The target is a bacterial transcriptional regulator of the MerR family, a family whose members bind DNA through helix-turn-helix domains, and the binder is a 65-residue helical miniprotein.

Target sequence: MLTTSVLARKADVPVFTVRHYTRIGLLTPKRHSRNGYKIYKESDVSMLKFVSNAKILGFNLKEIAHILDMAKFGETPCPTVREIVVKRINENRVKIENLKRLQRKLEAANSKWATMKDAVPTGSSVFELIDEFDDSSGVTTIC

Starting binder sequence: SEAAEEAHDRAMTRLYERLRRELVRALERLPGSVMSADEKFEAVQRFHDFMVAVYRRGRAAVRAQ

Co-folded model of the target and the binder:
């Protein structure tokens, strides 16, 4: 019942994502009997949203296809999915902590530069501000 | 605006399809001893993911206008 462009809009993905997943067999549309255009199901909206969310969590497309196959046959993929999720949780925790450290550095820089508004800026002054914050925390580099 | 978002979607789709064709043609020229079928599939997948990221950034910029 859904065209390629309608499916893409409902799932909040680009049209070329719908085409890509159709080419690789993740989506299997039917052809309209009269005009031959691809027809997707409403359940394909939920499928695309699931795939998009799983990719954000760090699953690759082969892992996603495997999970979907297990669910299709009524099996829980619990051991495999649980192992992948735990790994991704730990990786994401590290990324979140690094982003928090970056945020604190940016907030500190913004605060310091706001108090320096009264000074007439020069090229040297800009470099001094940047150098000062670059050394301030000993935190590892941005992601 | 909604019209600007639709124009961005069309432009990105045309660009994606052109670049994807060029990538696939280049990969098909490589013998399996140089690049396996799995490696070629992964290369296309990495290209796709990159283009989705570009699409989303452009769409966010259009929405902010």

The site lies near the start of the target chain. A loop carrying Asp12, Val13 and Pro14 leads into a helix that presents Val15, Phe16, Thr17, Arg19, His20, Tyr21, Arg23 and Ile24, and a second helical stretch adds Lys55, Leu61 and Lys62. The character is mixed: a greasy patch centered on Phe16, a good deal of positive charge around it, and one acidic residue, Asp12, at the loop.

The starting binder meets this surface with two helices. On the first, Tyr16 packs against target Phe16, Glu17 forms salt bridges with target Arg19 and Arg23, and Arg20 lies along target Arg23 despite the matching charge. On the second, Phe41, Met51, Val52 and Tyr55 supply hydrophobic contact, Gln45 and His48 mix packing with hydrogen bonds, and Asp38, Asp49 and Arg59 pair with target Lys62, Lys55 and Asp12. Everything said here about structure or binding is the output of computation; nothing has been measured.

The first edit is valine 52 to methionine, on the binder's second helix. The variant binds the target better, probably, according to the prediction. Val52 packs on target Phe16, whereas Met52 reaches target Val13 and Pro14. On the first helix, Asp9 now packs on target Pro14 and hydrogen-bonds to the backbone of Val15, and Thr13 packs on Val15. A longer, flexible hydrophobic side chain plausibly suits this greasy edge of the site. Met52 is carried forward in the new parent sequence.

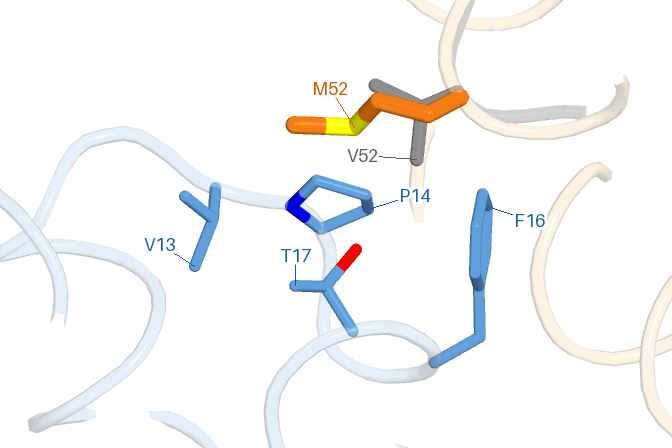
Valine 52 to methionine in the binder, with the old side chain gray, the new one orange, and target residues Val13, Pro14, Phe16 and Thr17 blue. Dashes in these pictures mark polar contacts in a single prediction; the discussion ignores those that don't recur across predictions.

Next comes tyrosine 16 to phenylalanine, on the first helix. As long as this edit is included, the binder is expected to underperform the parent sequence by a wide margin. Tyr16 packs on target Phe16; with phenylalanine, the model no longer settles on a trustworthy placement of the binder. The edit removes only a hydroxyl and keeps the aromatic ring, so the packing contact does not explain so large a loss. The parent sequence keeps Tyr16.

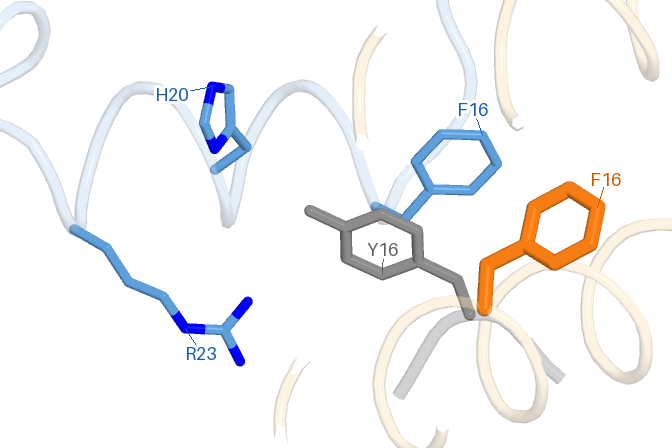
Tyrosine 16 to phenylalanine in the binder, laid onto the earlier design's pose, with target residues Phe16, His20 and Arg23.

Arginine 20 to lysine changes a residue one helical turn further along. By prediction, it renders the binder far less potent at binding the target. Arg20 packs along target Arg23 even though both are positive, and the lysine variant has no dependable pose from which to read contacts. Lysine keeps the charge but lacks arginine's broad, flat end group, so it may keep the repulsion while giving up some of the packing. Arg20 stays.

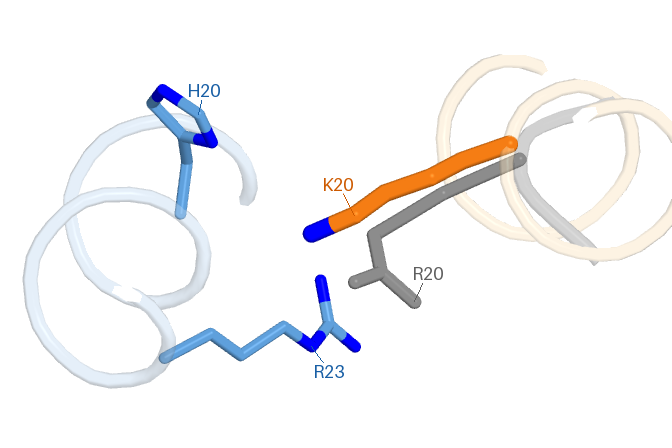
Arginine 20 to lysine in the binder, laid onto the earlier design's pose, with target residues His20 and Arg23.

The next candidate pairs threonine 13 to glycine with tyrosine 16 to phenylalanine, both on the first helix. The double variant binds the target much worse, probably, in the model's estimate. In the parent, Thr13 packs on target Val15 and Phe16 and hydrogen-bonds to the backbone of Phe16, while Tyr16 packs on Phe16; neither set of contacts can be placed reliably afterwards. The tyrosine edit is already predicted to be very damaging alone, so the glycine's share cannot be separated, though glycine has no side chain with which to make Thr13's contacts. Neither edit is kept.

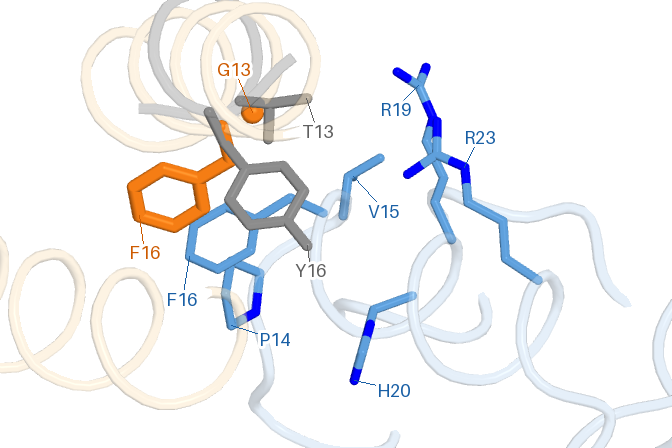
Threonine 13 to glycine and tyrosine 16 to phenylalanine in the binder, laid onto the earlier design's pose, with target residues Pro14, Val15, Phe16, Arg19, His20 and Arg23.

Glutamate 17 to arginine, on the first helix, is combined with methionine 52 to leucine, on the second. As long as both are included, the binder is predicted to fall far short of the parent sequence. Glu17 bridges target Arg19 and Arg23, and Met52 packs on target Val13 and Pro14; the variant yields no reliable interface. Arginine at position 17 would set positive charge against positive charge, a likely source of trouble, but the two edits were not tested apart and leucine's part is unknown. The parent retains Glu17 and Met52.

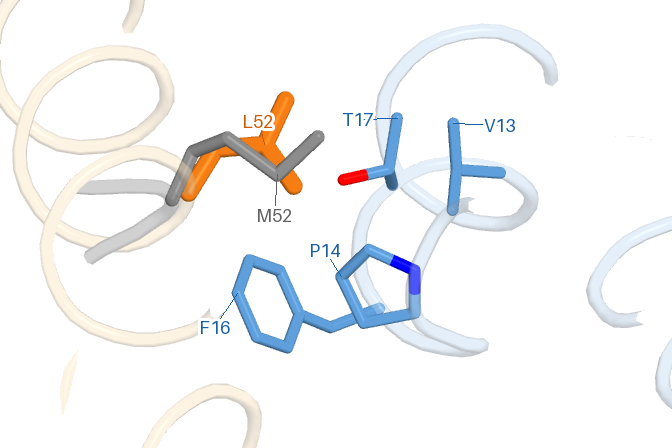
Methionine 52 to leucine in the binder, laid onto the earlier design's pose, with target residues Val13, Pro14, Phe16 and Thr17.

Two second-helix edits follow together: valine 44 to threonine, and methionine 52 back to valine. The pair renders the binder more potent at binding the target, as far as the model can tell. Residue 44 only grazes target His20 before and after, while Val52 returns to packing on target Phe16. Some first-helix contacts disappear: Asp9 no longer packs on Pro14, and Thr13 loses its packing on Val15 and its hydrogen bond to the backbone of Phe16. The listed contacts therefore do not account for the gain. With valine restored at 52, however, this sequence differs from the starting binder only at Thr44, so threonine is predicted to help in that background, perhaps because it is more polar beside a histidine. Thr44 and Val52 both go into the new parent sequence.

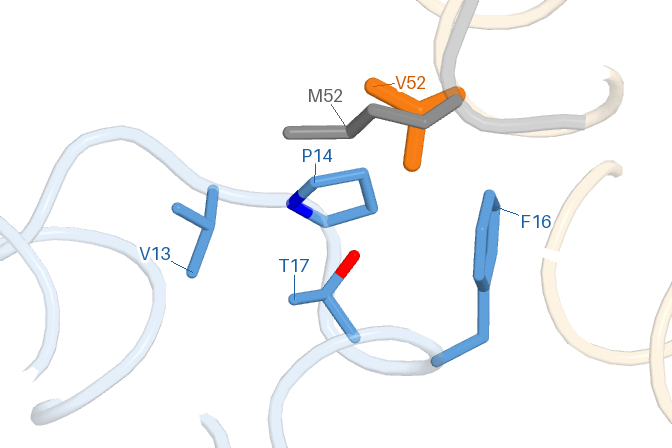
Methionine 52 to valine in the binder, with target residues Val13, Pro14, Phe16 and Thr17.

Tyrosine 16 to phenylalanine is now tried again, in this new background. The variant binds the target far worse, probably, just as predicted before. Tyr16 still packs on target Phe16 in the parent, and the phenylalanine version again has no pose worth trusting. The missing hydroxyl seems to matter in both backgrounds, for a reason the parent's contacts do not show. Tyr16 remains.

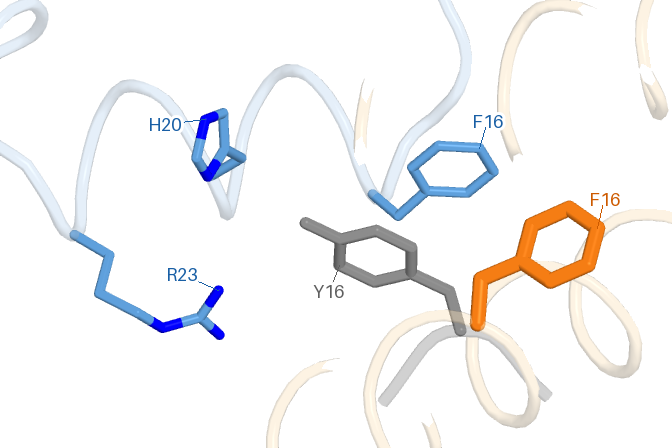
Tyrosine 16 to phenylalanine in the binder, laid onto the earlier design's pose, with target residues Phe16, His20 and Arg23.

Arginine 20 to glutamine returns to the other sensitive first-helix position. As long as it is included, the binder will probably underperform the parent sequence, by a clear but not extreme margin. Here the pose holds. Gln20 makes only glancing contact with target His20 and Arg23, where Arg20 packed firmly on Arg23. Binder Tyr16 gains a hydrogen bond to target His20 and binder His48 packs on target Tyr21, but Asp9 loses its hydrogen bond to the backbone of Val15. Glutamine relieves the like-charge contact, yet its smaller side chain probably gives too little packing in return. Arg20 is retained.

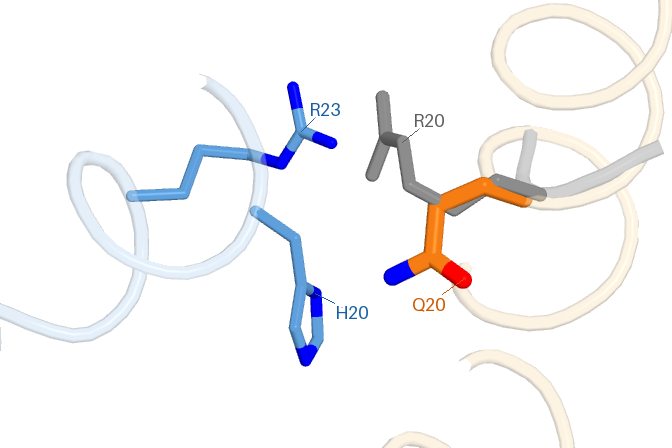
Arginine 20 to glutamine in the binder, with target residues His20 and Arg23.

Methionine 51 to lysine places a charge on the second helix. It renders the binder far less potent at binding the target, the model predicts. Met51 packs on target Phe16, and no dependable interface survives the edit. A positive charge is a poor replacement for a hydrophobic side chain against an aromatic ring, particularly on a surface already rich in positive charge. Met51 stays.

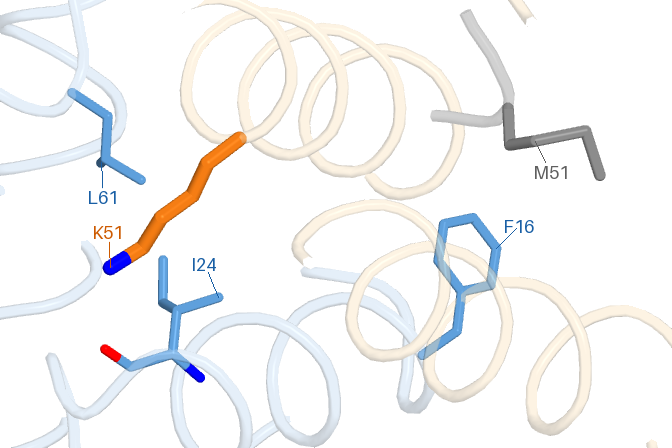
Methionine 51 to lysine in the binder, laid onto the earlier design's pose, with target residues Phe16, Ile24 and Leu61.

Arginine 56 to phenylalanine, further along the second helix, is the next edit. This variant binds the target much worse, probably, by the model's reckoning. Arg56 has no steady contact with the target in the parent, and the phenylalanine variant gives no confident placement, so the interface offers no explanation. An exposed aromatic might disturb the binder itself, but that is only a guess. Arg56 is kept.

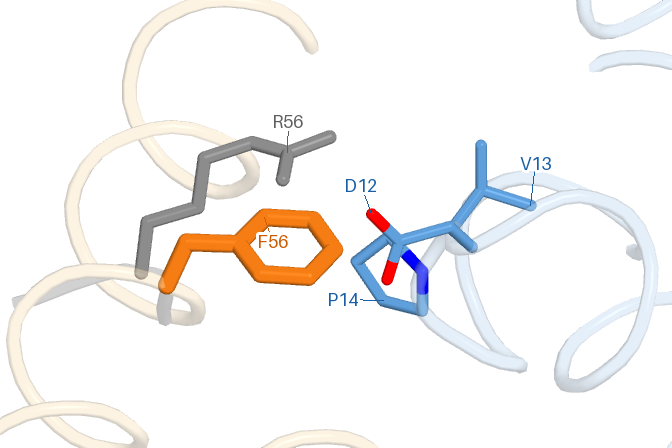
Arginine 56 to phenylalanine in the binder, laid onto the earlier design's pose, with target residues Asp12, Val13 and Pro14.

The following candidate joins arginine 20 to glutamine with histidine 48 to arginine, one edit on each helix. As long as the two are present, the binder is expected to trail the parent sequence by a large margin. His48 packs on target Phe16, Thr17 and His20 and hydrogen-bonds to Thr17, and those contacts can no longer be placed with confidence. Glutamine 20 alone, in this same background, is predicted to do less harm, so arginine 48 appears to add damage of its own, at least alongside it. Extra positive charge near a basic surface is a reasonable suspect. Both original residues remain.

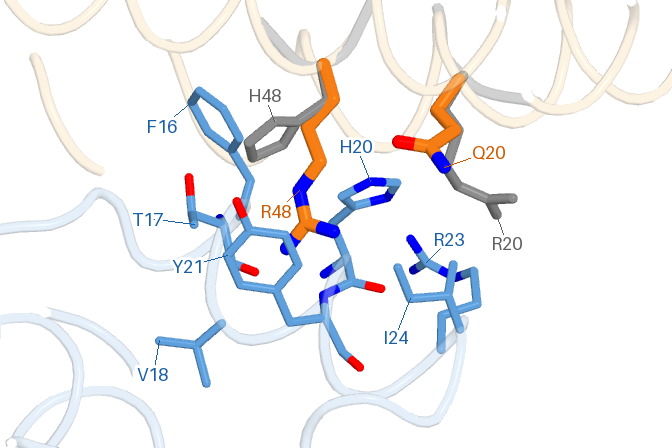
Histidine 48 to arginine and arginine 20 to glutamine in the binder, laid onto the earlier design's pose, with target residues Phe16, Thr17, Val18, His20, Tyr21, Arg23 and Ile24.

Glutamine 45 to asparagine shortens a polar side chain on the second helix. By prediction, it renders the binder neither more nor less potent at binding the target. Asn45 keeps both of Gln45's contacts, the hydrogen bond to target His20 and the packing on Leu61. Elsewhere, binder His48 gains packing on target Tyr21 while Asp9 loses its hydrogen bond to the backbone of Val15. The two side chains share the same amide chemistry, which fits the even result. The parent sequence continues with Gln45.

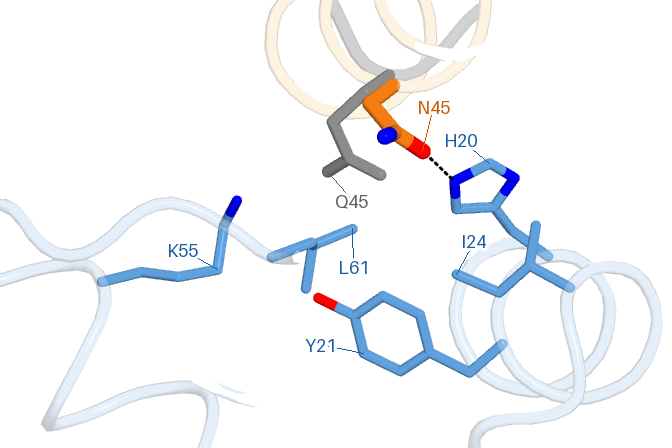
Glutamine 45 to asparagine in the binder, with target residues His20, Tyr21, Ile24, Lys55 and Leu61.

Threonine 13 to leucine and valine 52 to phenylalanine are introduced together, one on each helix. The combined variant binds the target far worse, probably, on the model's evidence. Both parent residues pack on target Phe16, and the double variant leaves no trustworthy pose. Both replacements are larger and wholly hydrophobic, and leucine also lacks threonine's hydroxyl; which of these changes matters cannot be told from the pair. Thr13 and Val52 stay.

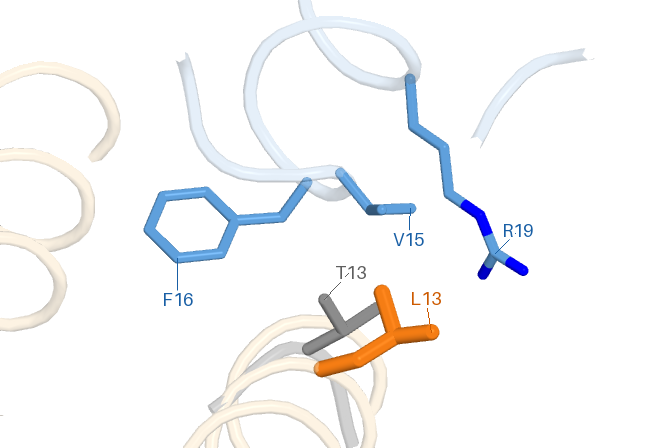
Threonine 13 to leucine in the binder, laid onto the earlier design's pose, with target residues Val15, Phe16 and Arg19.

Glutamine 45 to glutamate exchanges a neutral side chain for an acidic one of nearly the same size. As long as this edit is included, the binder will probably outbind the parent sequence. Glu45 keeps the hydrogen bond to target His20 and the packing on Leu61, and it adds a salt bridge with target Lys55. Binder His48 also packs on target Tyr21. The new charge pairing is the likeliest reason for the gain, since the older contacts are preserved. Glu45 joins Thr44 in the new parent sequence.

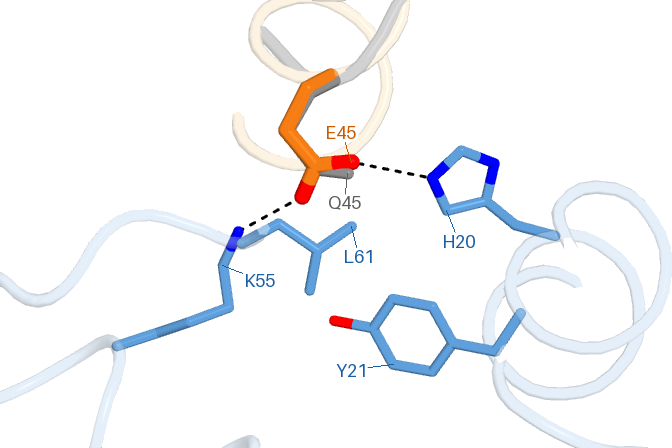
Glutamine 45 to glutamate in the binder, with target residues His20, Tyr21, Lys55 and Leu61.

Threonine 13 to valine tests that first-helix position by itself. It renders the binder far less potent at binding the target, in the model's view. Thr13 packs on target Phe16, and the valine variant has no reliable pose. Valine is close to threonine in size, so the lost hydroxyl is the obvious difference, although the parent's listed contact is packing and does not show what the hydroxyl does. Thr13 remains.

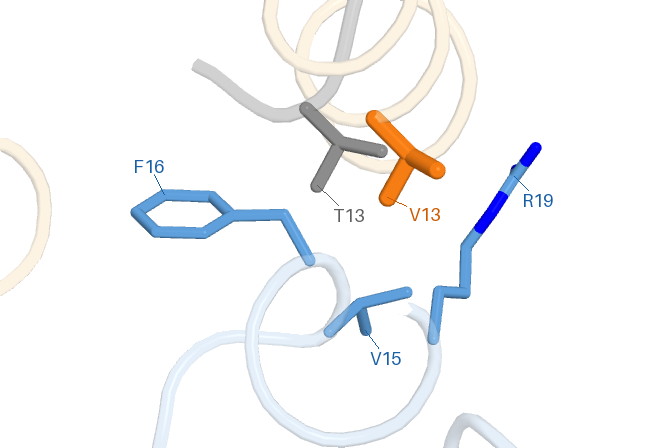
Threonine 13 to valine in the binder, laid onto the earlier design's pose, with target residues Val15, Phe16 and Arg19.

Aspartate 9 to lysine, on the first helix, is paired with histidine 48 to glutamine, on the second. The double variant binds the target much worse, probably, if the prediction holds. Asp9 packs on target Val15 and hydrogen-bonds to its backbone; His48 packs on target Phe16, Thr17, His20 and Tyr21 and hydrogen-bonds to Thr17. None of this can be placed dependably afterwards. Reversing the charge at position 9, on a largely basic site, may contribute, but the pair does not reveal how the blame divides. Neither edit is kept.

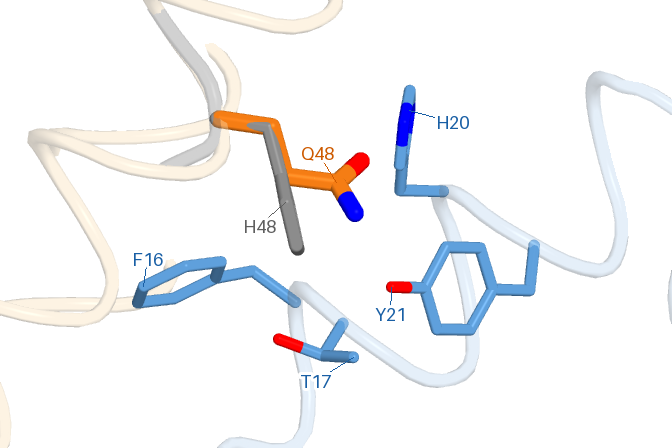
Histidine 48 to glutamine in the binder, laid onto the earlier design's pose, with target residues Phe16, Thr17, His20 and Tyr21.

The best design overall is therefore the one carrying Thr44 and Glu45, with every other position as in the starting binder. It is predicted to bind far better than that starting point, and its modelled interface is confident.

Final binder sequence: SEAAEEAHDRAMTRLYERLRRELVRALERLPGSVMSADEKFEATERFHDFMVAVYRRGRAAVRAQ

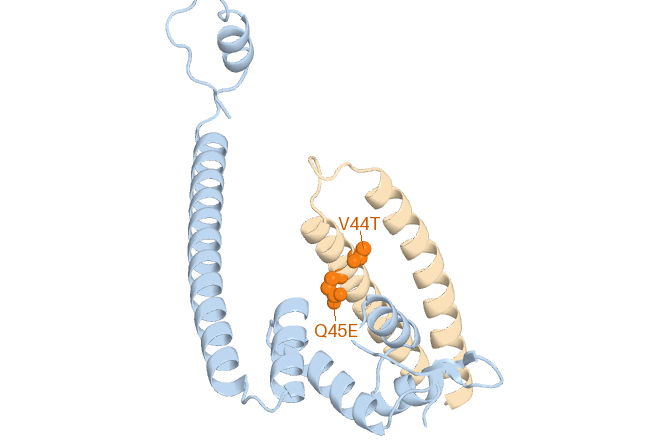
The whole final complex, with the target pale blue, the binder pale orange, and the side chains that differ from the start, Thr44 and Glu45, as orange spheres.

What the predictions favor for this target is a hydrophobic center ringed by well-placed acidic groups. Target Phe16 is the hub. Binder Tyr16, Met51, Val52 and Tyr55 all pack there, joined by Thr13 and His48. Position 16 favors tyrosine, since phenylalanine fails in both backgrounds, and position 13 favors threonine, since valine alone is predicted to be very harmful. Met51 should stay hydrophobic rather than become lysine. Position 52 accepts valine or methionine; leucine and phenylalanine appeared only in failing pairs, so their own effects are open.

Around that center, acidic side chains match the target's lysines and arginines. Glu45 and Asp49 both pair with target Lys55, Asp38 with Lys62, and Glu17 with Arg19 and Arg23. Glutamate at 45 is the clearest gain, while glutamine and asparagine there look interchangeable. Asp38, Asp49, Phe41, Tyr55 and Arg59, which pairs with target Asp12, were never varied, so their value is inferred from contacts alone.

Added positive charge is the main thing to avoid, with lysine at 51 the cleanest example and arginine at 17 or 48 and lysine at 9 suspected from combined edits. Arg20 is the exception: it packs on target Arg23, and both lysine and glutamine are predicted to be worse. His48 is best left alone, though neither of its replacements was tested singly. Two results also caution against reading contacts too literally: Thr44 seems to help while hardly touching the target, and phenylalanine at 56 seems to hurt where the original arginine makes no steady contact at all.